Designing a minibinder against a CENP-V/GFA domain protein

The surface in question belongs to a CENP-V/GFA domain-containing protein from an Oceanospirillaceae bacterium. It consists mostly of a long loop near the end of the chain, with neighbouring patches of strand and helix, and a 93-residue helical minibinder covers it.

Target sequence: MPNTQTISGSCLCGQVKYKATAVPLFQAHCHCDDCRKNCGSAFAALVFVPAESLNWQGETKTYSHKADSGHTMTKHFCSNCGSQLFGENDAKADRMHIKVGTLDDANWFHPQCNVWASSRLPSTAINPDVKDFATMPTPPSKNNILAS

Starting binder: DEFDLFMDFMEFLEYVRYFVRIIVKFLSDEELERLIKILRKEVEKYRKIVRKHAKKNDDDDEEGFRYWRIYRINKVMLEEAEAERRRRRRERQ

Computed backbone of the complex, before any changes:
Amino acid sequence: MPNTQTISGSCLCGQVKYKATAVPLFQAHCHCDDCRKNCGSAFAALVFVPAESLNWQGETKTYSHKADSGHTMTKHFCSNCGSQLFGENDAKADRMHIKVGTLDDANWFHPQCNVWASSRLPSTAINPDVKDFATMPTPPSKNNILAS
Amino acid sequence: DEFDLFMDFMEFLEYVRYFVRIIVKFLSDEELERLIKILRKEVEKYRKIVRKHAKKNDDDDEEGFRYWRIYRINKVMLEEAEAERRRRRRERQ
Repeated sequence: MPNTQTISGSCLCGQVKYKATAVPLFQAHCHCDDCRKNCGSAFAALVFVPAESLNWQGETKTYSHKADSGHTMTKHFCSNCGSQLFGENDAKADRMHIKVGTLDDANWFHPQCNVWASSRLPSTAINPDVKDFATMPTPPSKNNILAS
Repeated sequence: DEFDLFMDFMEFLEYVRYFVRIIVKFLSDEELERLIKILRKEVEKYRKIVRKHAKKNDDDDEEGFRYWRIYRINKVMLEEAEAERRRRRRERQ
């Protein structure tokens, strides 16, 4: 039985506080350039949850941009301290991701895979326990569903 | 599809962990030590192969994915065998 859990966290200054009660949909490290720039880190650590399960209080601002696919990616961050908190893709509106660094308790976080491992920095250690995808593990196969 | 196959394998690994956890409890201390020794050799062997394939960063690397699955199976078995050895050592204090 998948474990429903209470996921909670905050930005650095504490102004934004969030909660989700859900079974995490997916846990990953993303090594793409956008994630590095968005987080100011070697990679992003991400937990995906159902969008309807995630609620927060406090003022966030957003930044939206177009991905190569033409889909709009929206990042949510604290209006006061700038902490990156959430992200969403308009093509997958049923889910949002949470930046793992904002969790109150992150000890349960275990990435199921690395995405965009082809962009991994040379200084980032390779953990053979975690499956590398050079780009994305797309649902479904590699037969160019990304191209449609 | 690829993501579904990956997720199915991850679930399979949990069944492997459960089964091995049960079996290792029936091993003698000597059998357990022999198993750990063998598994450590297999894990190190495949760890090196997986690292080489990880540097290729090629989603079409079917051989690399097969080696990664073999590596993970041996690693889970080793983890459970070593956990049982630690449990036995604690009980002897």

All structures and effects on binding here are model predictions, and experiments might disagree. Each candidate makes one swap in the incumbent, the best binder so far, and is compared with it.

We begin with W68R, in the binder's third helix. Trp68 lies against target Val130 and Lys131 and hydrogen-bonds to the backbone of Pro128. Predicted affinity is far lower, and the starting design stays. No reliable placement emerges for the candidate. Arginine probably cannot replace the broad indole surface, and it would bring positive charge near Lys131.

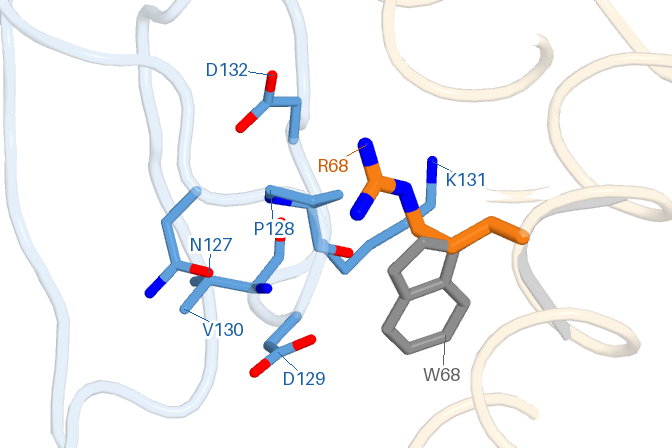
W68R laid onto the earlier design's pose, with the old side chain gray, the new one orange and target residues Asn127 to Asp132 blue. Dashes in these pictures mark polar contacts in a single prediction; some don't hold up in repeat predictions, and the text doesn't count them.

One turn along, Y71I replaces a tyrosine that rests on target Pro128 and Asp129 and hydrogen-bonds to the aspartate. The modelled interface deteriorates sharply, and the swap is dropped. The binder's position becomes uncertain, perhaps because isoleucine offers neither a flat ring nor a hydrogen-bond donor.

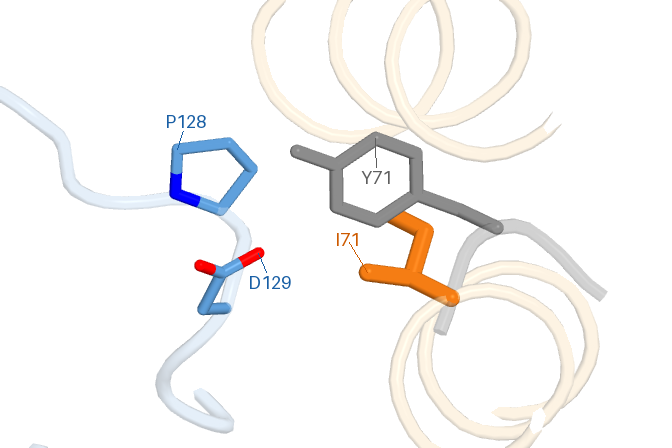
Y71I beside target Pro128 and Asp129.

Binder Arg72 leans on the same Asp129 and forms a salt bridge with it. With R72N, predicted affinity is much lower, so arginine stays. Again there is no trustworthy arrangement to inspect, but short, neutral asparagine plausibly lacks the reach and charge that suit the aspartate.

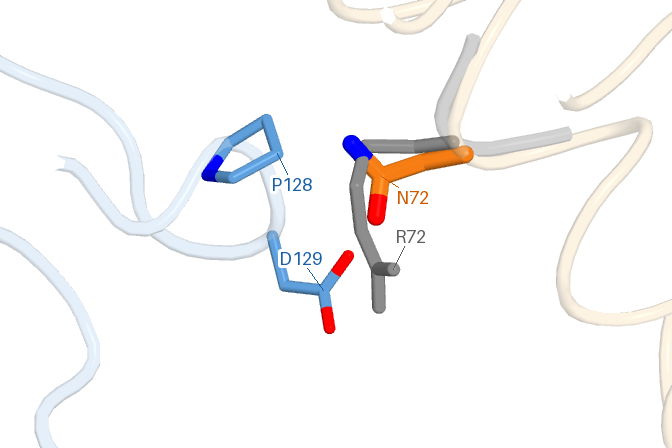
R72N near target Pro128 and Asp129.

In the second helix, R47A trims an arginine that touches target Pro128. The modelled interface improves, making this candidate the incumbent. Alanine still meets the proline, and binder Met7 now contacts target Phe26. A methyl group seems sufficient here, without the cost of confining a long, charged side chain.

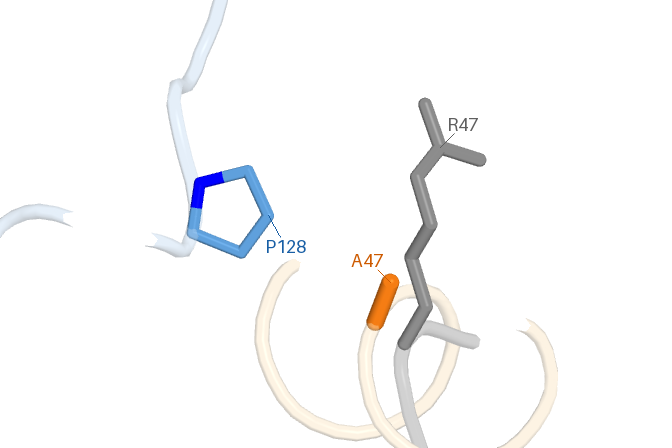
R47A next to target Pro128.

Y71H returns to the tyrosine that contacts target Pro128 and hydrogen-bonds to Asp129. Predicted affinity is higher, and the swap joins R47A. Histidine keeps both interactions, though it no longer packs against the aspartate. Binder Glu2 gains a salt bridge to target Lys131 and binder Arg72 bonds to the Asp129 backbone, while the binder's first residues lose contacts with target Thr138, Pro139 and Ser141. A smaller polar ring may let the helix settle more comfortably.

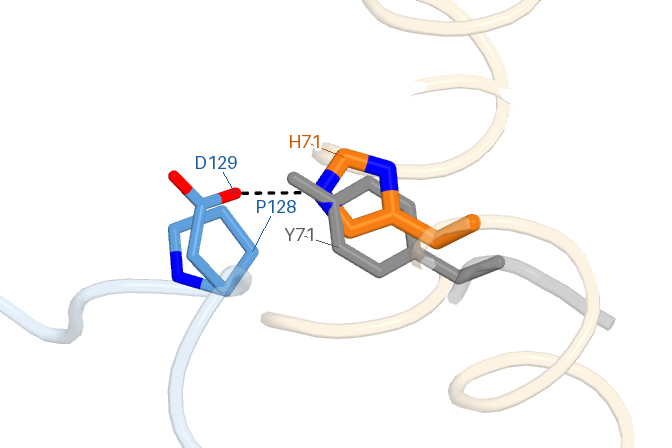
Y71H with target Pro128 and Asp129.

In the first helix, F3I alters a phenylalanine lying against target Phe26, Phe133 and Pro137. The modelled interface deteriorates, and Phe3 is retained. Isoleucine reaches only the proline, and the binder loses its Glu2 salt bridge and Arg72 backbone bond. The aromatic ring is probably needed to span this nonpolar patch.

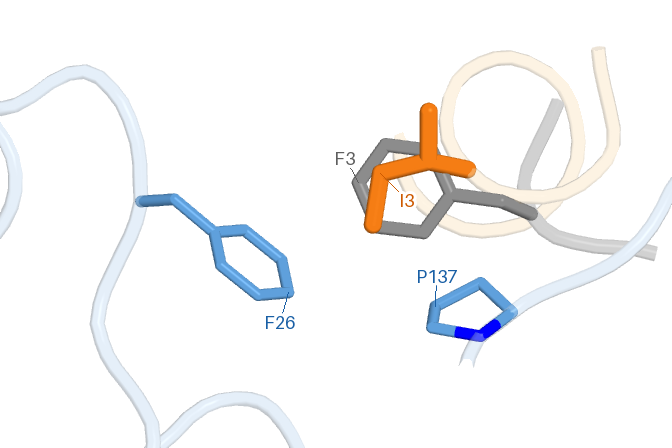
F3I with target Phe26 and Pro137, the old binder laid onto the new pose.

K55R changes a second-helix lysine that rests on target Ile126. Predicted affinity is about the same, so the incumbent stands. Arginine only grazes the isoleucine, suggesting that this contact contributes little.

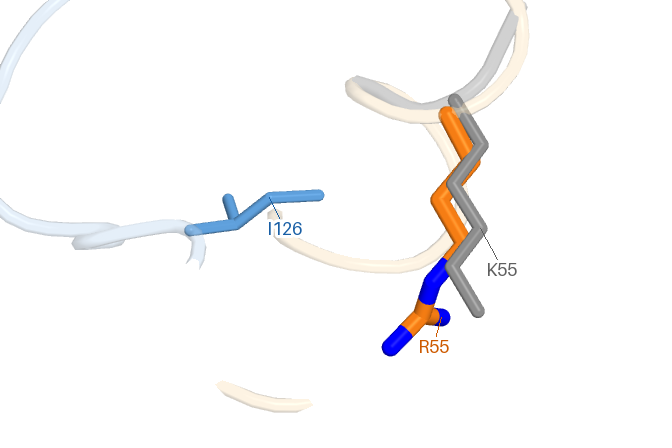
K55R beside target Ile126.

Next comes R72M. In the incumbent, Arg72 lies against target Asp129 and hydrogen-bonds to its backbone. The modelled interface deteriorates greatly, and the candidate is discarded. Methionine keeps the packing but cannot donate the bond; binder Glu2 also gives up its salt bridge and bonds to target Thr138. Together with asparagine, this suggests that neither length nor polarity alone replaces arginine.

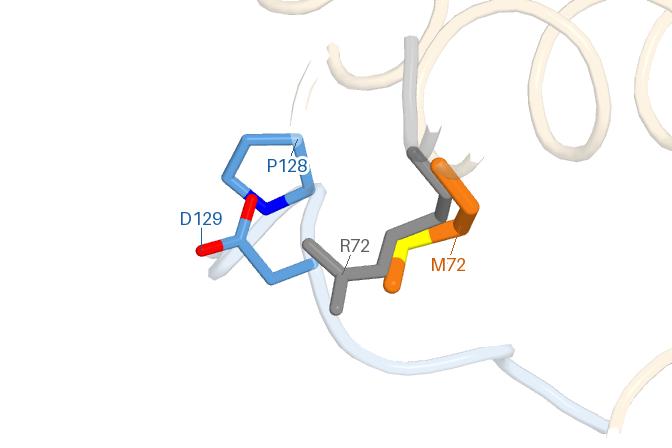
R72M near target Pro128 and Asp129.

Binder Phe6 nestles among target Phe26, Gln112, Cys113, Lys131 and Phe133. F6S gives far lower predicted affinity and is not kept. The model finds no convincing way to seat the binder. Small, polar serine would presumably leave this largely nonpolar space unfilled.

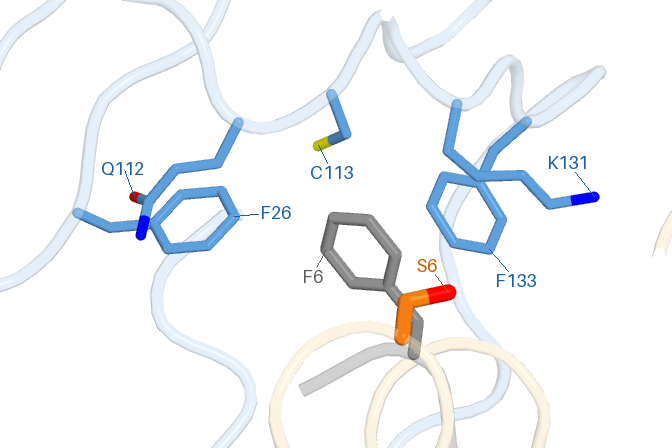
F6S amid target Phe26, Gln112, Cys113, Lys131 and Phe133.

D4Y replaces a first-helix aspartate that just brushes target Pro140. The modelled interface is essentially unchanged in quality, and Asp4 remains. Tyrosine finds no lasting partner, and binder Arg51 loses its bond to the target Ile126 backbone. Extra aromatic surface apparently has little use at this edge.

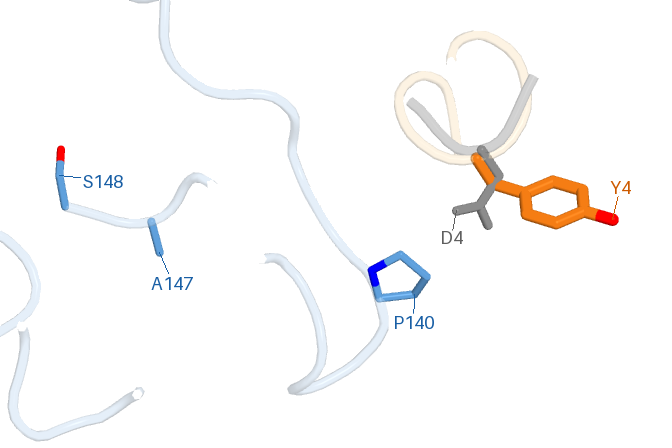
D4Y with target Pro140, Ala147 and Ser148.

In the loop between the binder's second and third helices, Asn57 touches target Ser118. N57H yields lower predicted affinity, leaving the incumbent in place. Histidine makes no steady contact, and nearby binder Asp59 loses its contact with target Phe133 and its bond to the Ala134 backbone. Despite some gains elsewhere, the bulkier ring may unsettle the loop.

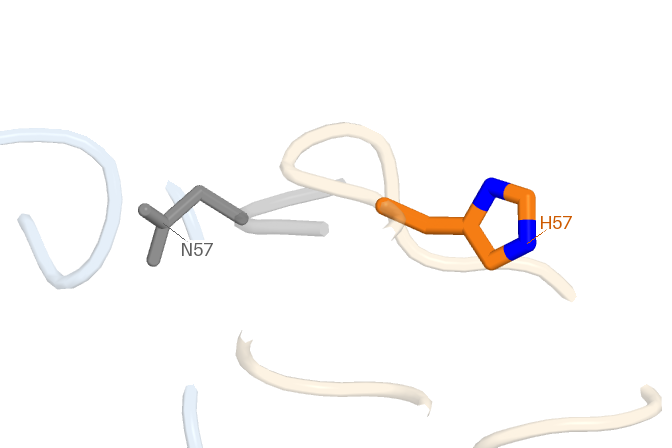
N57H, with the old binder laid onto the new pose and no target residue close enough to draw.

K75N shortens a third-helix lysine that forms a salt bridge with target Asp129. Here the modelled interface deteriorates, so lysine stays. Asparagine hydrogen-bonds to the aspartate, while binder Arg51 loses its backbone bond. A neutral partner seems a poorer match for this carboxylate than a charged one.

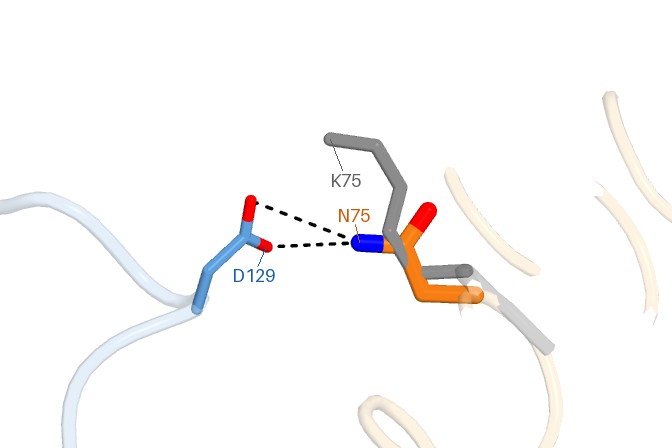
K75N with target Asp129.

R51I changes that second-helix arginine, which lies on target Ile126 and Pro128 and hydrogen-bonds to the Ile126 backbone. Predicted affinity is higher, and the new incumbent carries R47A, Y71H and R51I. Isoleucine forgoes the bond but keeps the packing. Elsewhere, binder Phe3 reaches target Asn144 and binder Asp4 bonds to target Ser141. A compact hydrocarbon likely suits the nonpolar Ile126 and Pro128 better than a flexible, charged chain.

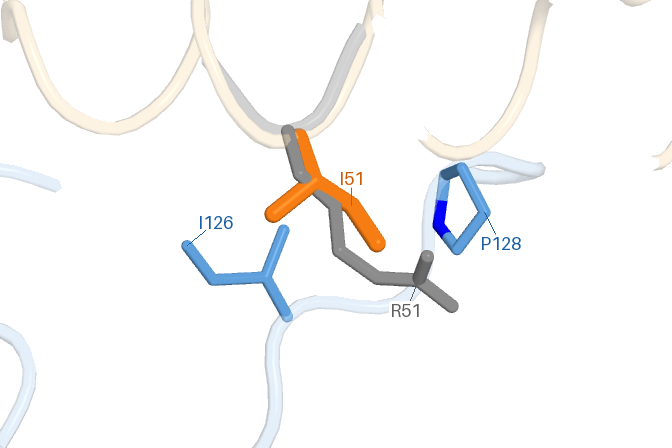
R51I against target Ile126 and Pro128.

With binder Asp4 now hydrogen-bonded to target Ser141, the next candidate is D4Q. Predicted affinity hardly moves, and the swap is not adopted. Glutamine loses the bond and merely skims target Asn143. As with tyrosine, the position appears tolerant.

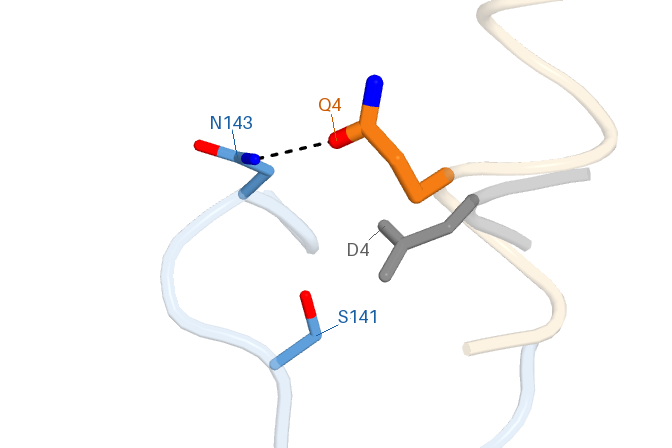
D4Q near target Ser141 and Asn143.

H71K replaces the histidine that rests on target Pro128 and hydrogen-bonds to Asp129. The modelled interface deteriorates, and His71 is kept. Lysine still touches the proline and forms a salt bridge with the aspartate, as binder Arg72 now does too. These contacts do not explain the decline. Possibly a rigid ring fits better, or another positive charge crowds binder Arg72 and Lys75.

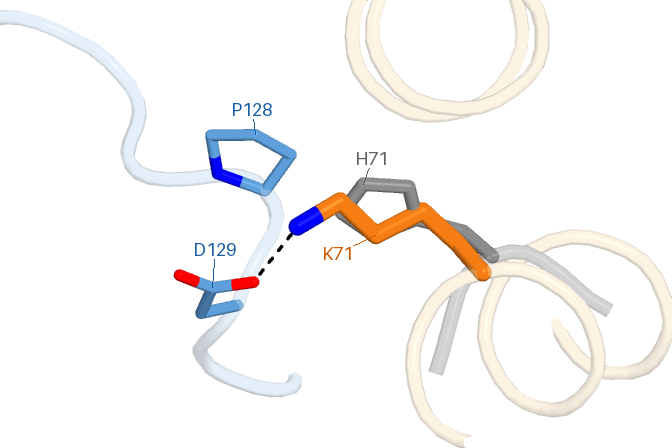
H71K beside target Pro128 and Asp129.

F6L revisits the phenylalanine surrounded by target Phe26, Gln112, Cys113, Lys131 and Phe133. The modelled interface holds about level, and the incumbent stays. Leucine touches only Lys131 and Phe133; binder Glu2 gains contacts with target Pro137 and Thr138, and binder Asp4 loses its bond. Set beside serine, this suggests that nonpolar bulk matters more here than aromaticity.

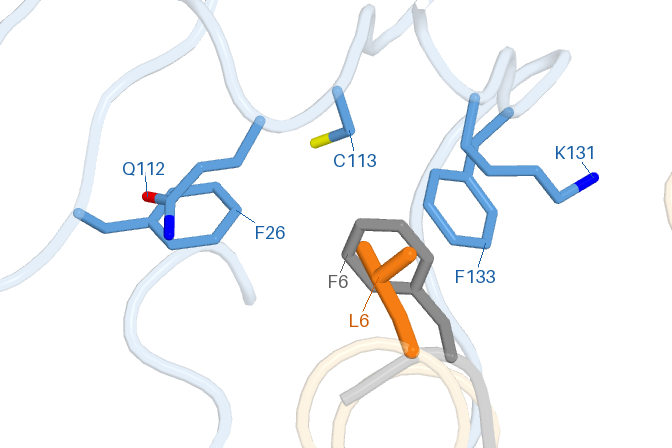
F6L amid target Phe26, Gln112, Cys113, Lys131 and Phe133.

The best design overall combines R47A, R51I and Y71H. Its interface is confidently modelled, and its predicted affinity is far higher than the starting binder's.

Final binder: DEFDLFMDFMEFLEYVRYFVRIIVKFLSDEELERLIKILRKEVEKYAKIVIKHAKKNDDDDEEGFRYWRIHRINKVMLEEAEAERRRRRRERQ

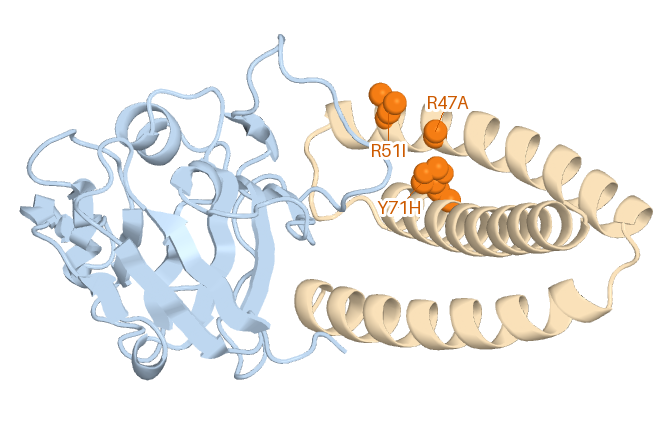
The final complex, with the target pale blue, the binder pale orange and the side chains that differ from the start as orange spheres.

The predictions favor a binder that holds the target loop from Ile126 to Phe133 with well-matched chemistry. Over target Ile126 and Pro128, they prefer compact nonpolar side chains to arginine, with alanine at binder position 47 and isoleucine at 51. Along Pro128 to Lys131, they favor binder Trp68, a hydrogen-bonding ring at 71, preferably histidine, and the long, positive Arg72 and Lys75 facing Asp129.

On the patch around target Phe26 and Phe133, they favor phenylalanine at binder position 3 and a large nonpolar residue at 6. Asparagine is preferred to histidine at 57, while positions 4 and 55 tolerate the swaps tried. The changes to avoid, by these predictions, are putting a small polar or charged residue in place of Phe6 or Trp68, removing the ring at 3 or 71, and neutralizing 72 or 75.